# Mutating a nanobody against Sb8

The starting design was a 125-residue nanobody directed against Sb8.

Target sequence: MPFPTLELLRQQCRIDSDNHTEDDLLDNYARAAIKRVENYLNRRLYEQAVPEGDPDGLLATDDVTLAIMLAVGYWYENREAQTLPTGFKALLEPYRFIPL

Starting nanobody: QLQLQESGPGLVKPSETLSLTCTVSGGSVSNAFYYWGWIRQPPGKGLEWIGHIDFKGVANYNPSLENRVTISVDTSKNQFSLKLSSVTAADTAVYYCARAEKTDRLPTVGDFGYRGQGTLVTVSS

Co-folded model of the target and the binder:
């Protein structure tokens, strides 16, 4: 699965599909959410293939895509909040990399 | 306002490497929602997709060119670049840097509608 598209994040935030005025904000939130997922999982995320040089990497799955969307939507509705939405960690827990 | 500006030599000798840089202003090559691409239009022909790169540095190339093409991004300069090796007269074209919005499928040349003004590169002795 790819990372959420701009159109999908507009839907998540209830922004009209032809309203581009908040695209920079959504970009900031999307990049932050992707980084929070990577930090929580201790793994880098990839959209199409995990390169051989990073065997600990993770292809984004539907659960990862949903976690990113939940974080972006939560921050969009709670612009002064600096926390994560309920369920974010629960969606990601099966994918956590625990080093040997 | 987002602007894309191509730069590089307008004349390249056969067998050498064509090298172009696109400078992005009013936006960021690090934006998660876009591909940054190169397209070209040979004289009297339609647009041809060369390739593109995303914010994580993952590139995709036109299979007909992939053995000769490299696209890279320099986030510190907000630039992305094209190198096309072993050029011939067939590589003479107007070259555009361009942006495409990501969707749930890989873009086609038509998706690269936001473009720079273009730069003519002539391959000639």
């Amino acid at each position: 699965m790819p990372f959420p598209t701009l159109e999908l994040l507009r839907q998540q935030c209830r922004i009209d599909s032809d309203n581009h005025t908040e695209d920079d904000l959504l970009d900031n939130y999307a990049r932050a959410a992707i980084k929070r997922v990577e930090n929580y999982l201790n793994r880098r995320l990839y959209e199409q293939a995990v390169p051989e040089g990073d065997p600990d990497g993770l292809l984004a799955t539907d659960d990862v895509t949903l976690a990113i969307m939940l974080a972006v939507g939560y921050w969009y509705e709670n612009r002064e909040a600096q926390t994560l939405p309920t369920g974010f960690k629960a969606l990601l827990e099966p994918y956590r990399f625990i080093p040997l | 306002q987002l602007q894309l500006q191509e730069s590089g030599p307008g004349l390249v000798k056969p067998s050498e490497t064509l090298s172009l840089t696109c400078t992005v202003s009013g936006g960021s090559v690090s934006n998660a929602f876009y591909y940054w691409g190169w397209i070209r239009q040979p004289p009297g022909k339609g647009l041809e997709w060369i390739g593109h790169i995303d914010f994580k540095g993952v590139a995709n190339y036109n299979p007909s060119l992939e053995n000769r093409v490299t696209i890279s991004v320099d986030t510190s300069k907000n630039q992305f670049s094209l190198k096309l090796s072993s050029v011939t007269a067939a590589d003479t074209a107007v070259y555009y840097c361009a942006r495409a919005e990501k969707t749930d499928r890989l873009p086609t040349v038509g998706d690269f509608g936001y473009r720079g003004q273009g730069t003519l590169v002539t391959v000639s002795s």

Residues are numbered sequentially along each chain, not by an antibody scheme. Every structure and outcome came from comparing computer predictions of the interface, not from measurement.

In the nanobody's first binding loop, CDR1, F33 lay against a largely helical, hydrophobic patch of the target, while N31 and the backbone of A32 hydrogen-bonded to target D27. In CDR2, F55 and K56 rested on target F3, and K56 formed a salt bridge with target E38. From CDR3, K102 paired with target E47 and L106 touched target Q48.

Round 1. The mutation L106I changed the CDR3 leucine that lay against target Q48. It was expected to help, and the variant became the current lead. The isoleucine made no consistent target contact at this stage, so the contacts did not explain the gain.

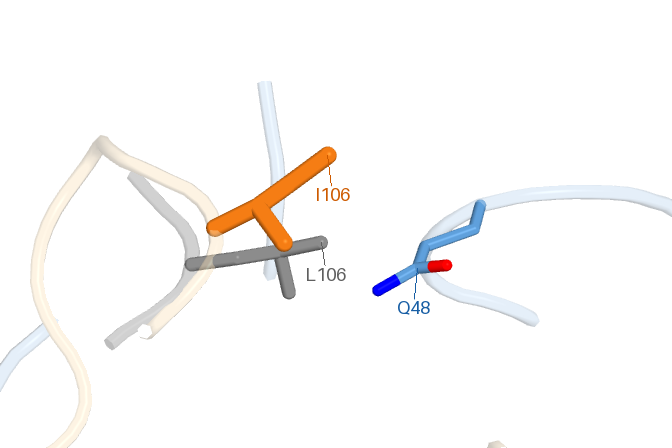
L106I beside target Q48, with the old side chain gray, the new one orange and the target blue. Here and below, any dashes link polar atoms that lie close in one sampled model; a bond that most other predictions lack is treated as absent in the text.

Round 2. F33T+Y34W+F55Y+E101D altered all three loops. Binder F33 had contacted target T5, L6, L9, L26, D27 and A30, F55 had met target F3 and R31, and Y34 and E101 had grazed target L6. The variant was far less likely to bind, by the model, and was dropped. No reliable pose emerged. Replacing the F33 ring with a small polar group was a plausible cause, though not an isolated one.

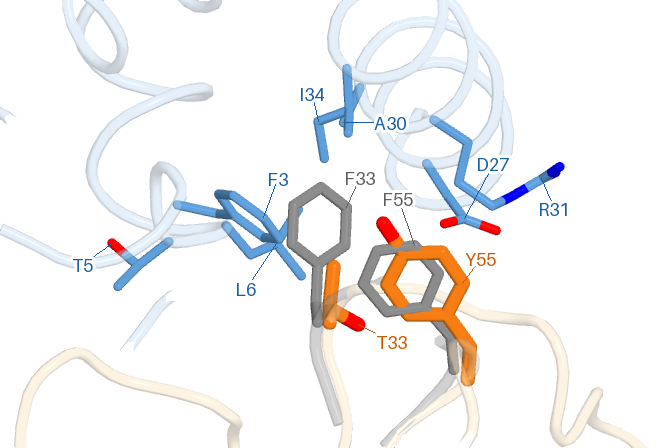
F33T and F55Y overlaid on the earlier pose, near target F3, L6, A30 and R31.

Round 3. N31D turned the CDR1 amide resting on target D27 into a carboxylate. It was predicted to destabilize the complex severely and was discarded. The nanobody could not be placed with confidence, probably because the two aspartates repelled each other.

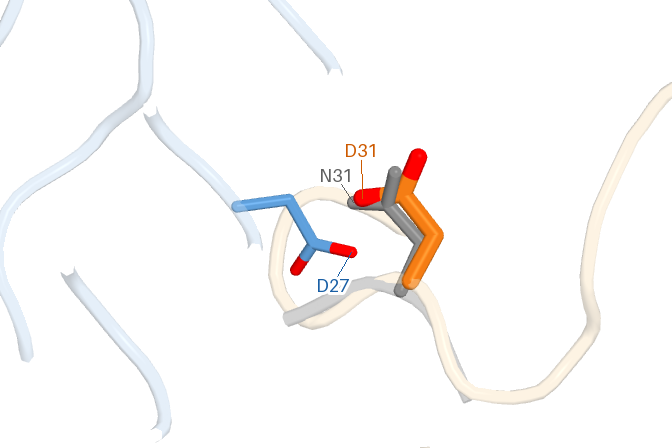
N31D overlaid on the earlier pose, beside target D27.

Round 4. D54S removed a CDR2 negative charge close to target E47. Predicted binding was essentially unchanged, so D54 stayed. The serine only brushed E47, and the result suggested that this pair of like charges had cost little.

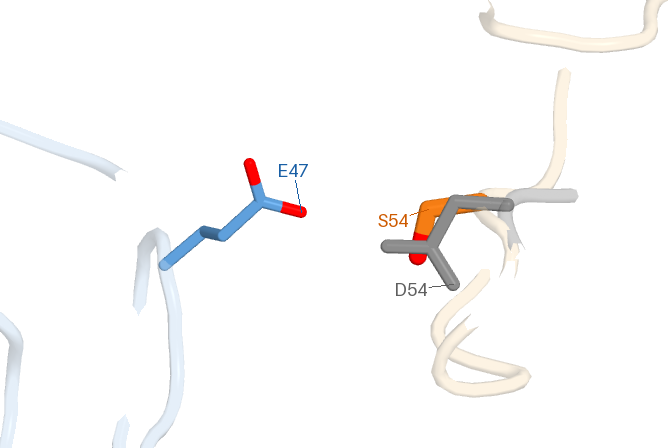
D54S beside target E47.

Round 5. K102E reversed the charge of the CDR3 lysine that formed a salt bridge with target E47. The mutation was expected to hurt badly, and lysine was retained. No dependable pose remained, presumably because an attraction had become a repulsion.

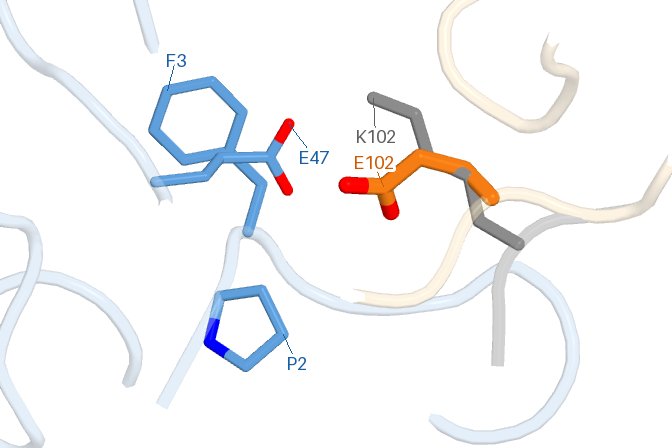
K102E superimposed on the earlier pose, with target P2, F3 and E47.

Round 6. K56R replaced the CDR2 lysine that touched target F3, paired with E38 and hydrogen-bonded to the L45 backbone, all near the positive R44. It was predicted to stabilize the complex and joined L106I in the current lead. Arginine kept those contacts and added a backbone hydrogen bond with target R44, although binder F55 left target F3. Its broad guanidinium group may have fitted better between the acid and the target's loop backbone.

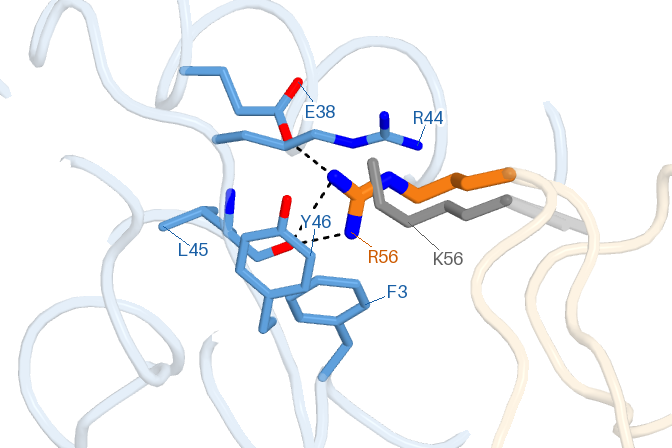
K56R among target F3, E38, R44 and L45.

Round 7. A32R lengthened the CDR1 alanine that touched target R31 and bonded through its backbone to target D27. The variant was less likely to bind, by the model, and was set aside. Arginine kept the backbone bond and reached target F3, I34 and E47, the last through a salt bridge, but the pose shifted. Despite new hydrogen bonds to target D23 and D24, binder F33 lost target L26 and binder Y35 lost its bond to target Q48. The displacement apparently cost more than the new contacts repaid.

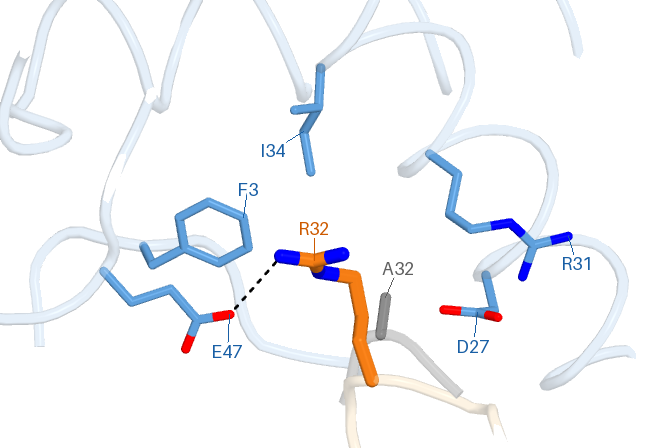
A32R with target F3, D27, R31, I34 and E47.

Round 8. N31S+R56D+N60Y+D104N changed the arginine paired with target E38, along with N31 on target D27, N60 near target Q48, and D104 near target P2 and T5. The set was expected to hurt and was not kept. S31 hydrogen-bonded to D27, Y60 lay against Q48, and N104 remained peripheral. D56 found a salt bridge with target K35 but faced the like charge of E38, a likely contributor to the loss.

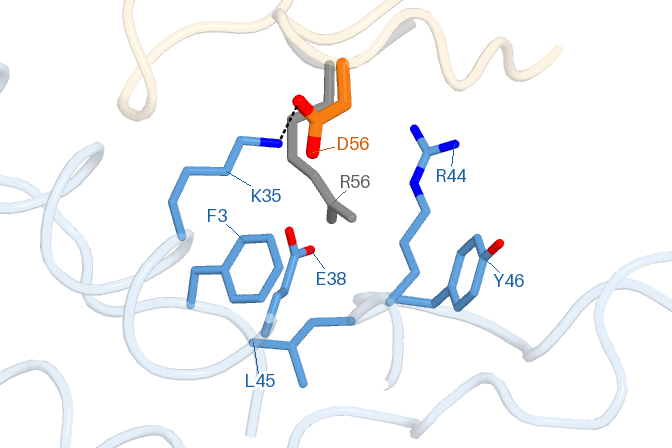
R56D among target K35, E38, R44 and L45.

Round 9. R56Q put a neutral amide in place of the same arginine, the partner of target E38. It was predicted to destabilize the complex, so R56 remained. Glutamine held on to target F3 and the L45 backbone but lost the E38 salt bridge and the bond with R44. This suggested that positive charge mattered here.

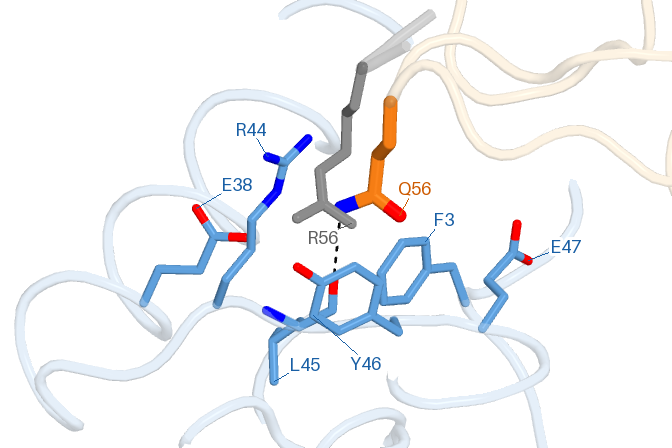
R56Q with target F3, E38, R44 and L45.

Round 10. F33L+H52Y+K102D+I106L altered the ring on the hydrophobic patch, the lysine paired with target E47, and both H52 and I106, which by now contacted target Q48. By the model, binding became far less likely, and the current lead stood. There was no trustworthy pose to inspect. The acid at 102 echoed round 5, but the other mutations could have contributed.

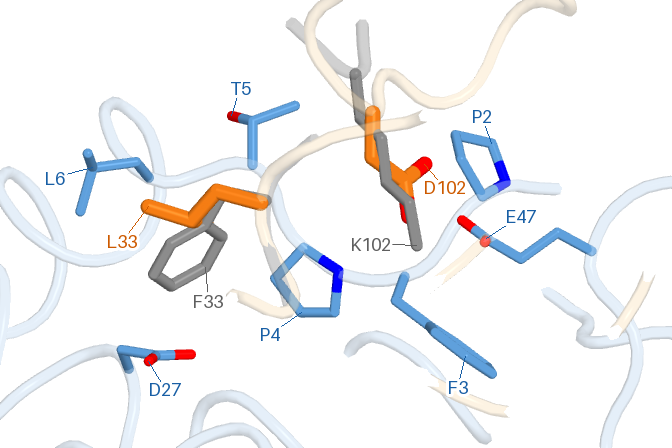
F33L and K102D overlaid on the earlier pose, near target T5, L6, D27 and E47.

Round 11. A32I placed a branched side chain where alanine met target D27 and R31. It was expected to hurt and was rejected. Isoleucine added target A30 and binder F55 regained target F3, but binder Y35, F55 and R56 lost their interactions with target Q48, R31 and F3, respectively. Together with round 7, this implied that bulk at 32 disturbed the surrounding fit.

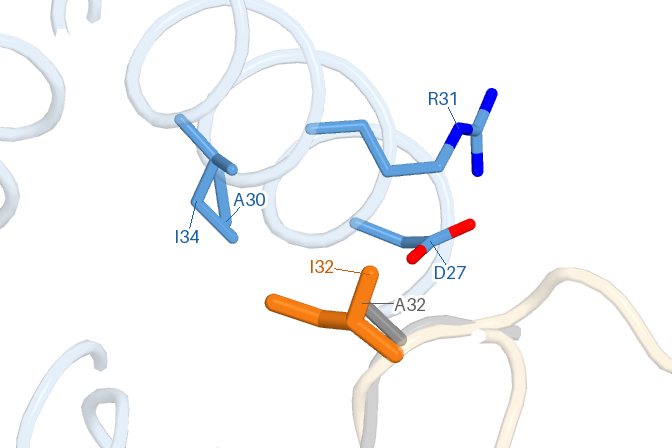
A32I against target D27, A30, R31 and I34.

Round 12. N60Y alone enlarged the CDR2 asparagine that only skimmed target Q48. The predicted stability stayed about the same, and the mutation was not adopted. Tyrosine settled against Q48, but that contact by itself seemed to add little.

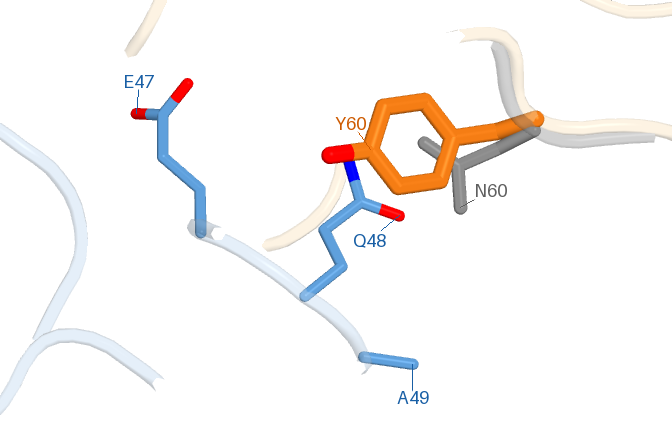
N60Y beside target E47, Q48 and A49.

Round 13. Y35W+F55Y+V58I+N60Y mainly changed residues facing a target loop. Binder Y35 had hydrogen-bonded to target E47 and Q48, while F55, V58 and N60 had lain by target R31, Y46 and Q48, respectively. The combination was predicted to stabilize the complex and became the current lead. W35 pressed against E47 and Q48, Y55 stayed on R31, and I58 spanned target R44 and Y46. Y60 covered Q48 and target A49 and bonded to the A49 backbone. Broader packing along the loop probably helped, though no single mutation could be credited.

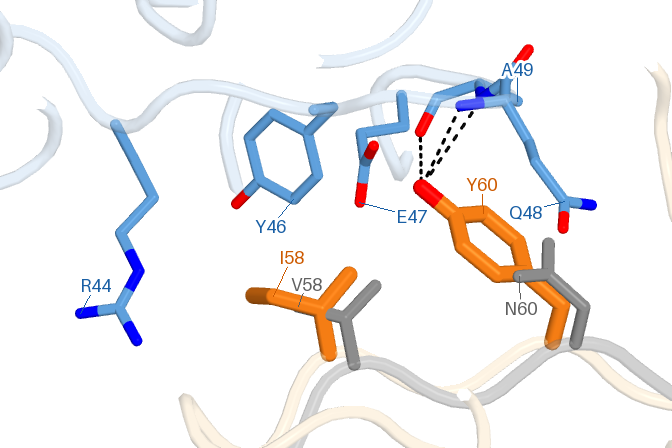
N60Y and V58I along target R44, Y46, Q48 and A49.

Round 14. S30H+F33L+Y55H+P107S replaced the rings on the hydrophobic patch and on target R31, plus S30 and P107, which lightly touched target D27 and Q48, respectively. The set was expected to hurt greatly and was abandoned. No convincing pose was found. Loss of F33 was again a suspect, since leucine would cover less of the patch.

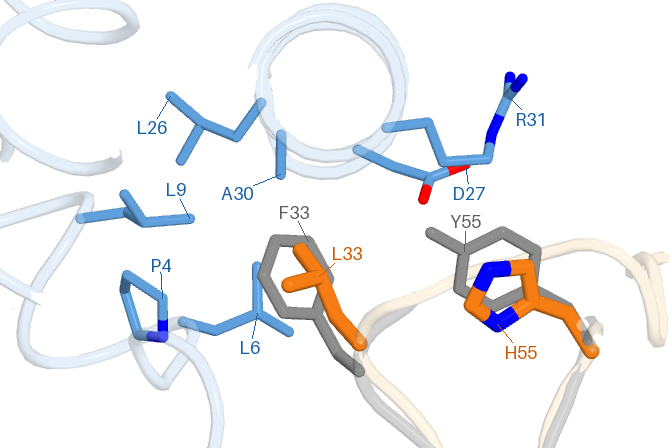
F33L and Y55H superimposed on the earlier pose, with target L6, L9, L26 and R31.

Round 15. Y60T shortened the tyrosine lying across target Q48 and A49. The variant was less likely to bind, by the model, so Y60 was kept. Threonine hydrogen-bonded to Q48 but no longer reached A49, and binder H52 lost its own bond to Q48. Tyrosine thus appeared useful in this setting, perhaps because it reached A49 here as it had not in round 12.

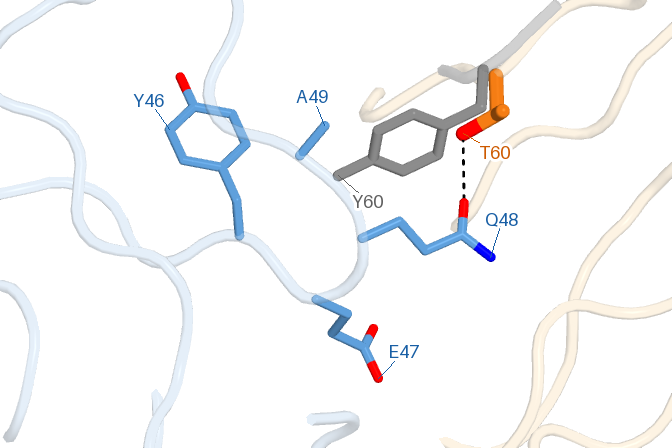
Y60T beside target Q48 and A49.

Round 16. N31Y+Y55S+R56D+K102R changed the partners of target D27, R31, E38 and E47, respectively. It was predicted to destabilize the complex greatly and was not carried forward. The pose was too uncertain to interpret. An acid facing E38 probably contributed, but round 8 had included R56D with a smaller loss, so the other mutations likely mattered too.

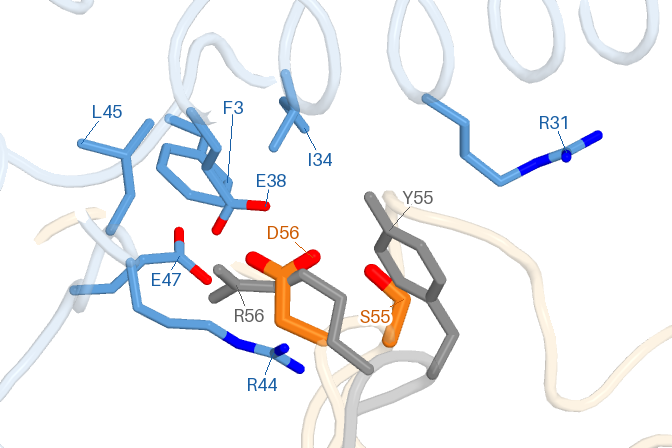
R56D and Y55S overlaid on the earlier pose, near target F3, R31, E38 and R44.

The best design was the one from round 13, carrying Y35W+F55Y+K56R+V58I+N60Y+L106I. By the model, it had a confident interface and was far more likely to bind than the starting nanobody.

Final nanobody: QLQLQESGPGLVKPSETLSLTCTVSGGSVSNAFYWWGWIRQPPGKGLEWIGHIDYRGIAYYNPSLENRVTISVDTSKNQFSLKLSSVTAADTAVYYCARAEKTDRIPTVGDFGYRGQGTLVTVSS

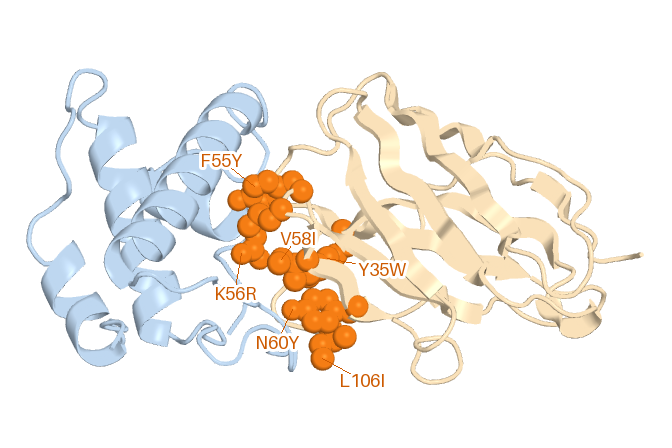
The final complex, with the target pale blue, the binder pale orange and the mutated side chains as orange spheres.

The predictions favored a binder with phenylalanine at 33 on the target's hydrophobic patch, although that position was never changed alone, and a small alanine beside it at 32. They favored two positive charges, arginine at 56 for target E38 and lysine at 102 for target E47. Along the target loop from R44 to A49, they preferred W35, I58 and Y60, introduced as a group with Y55. They disfavored acids at binder positions 31 and 102, loss of the positive charge at 56, bulk at 32, and shortening Y60 once its neighbors were in place.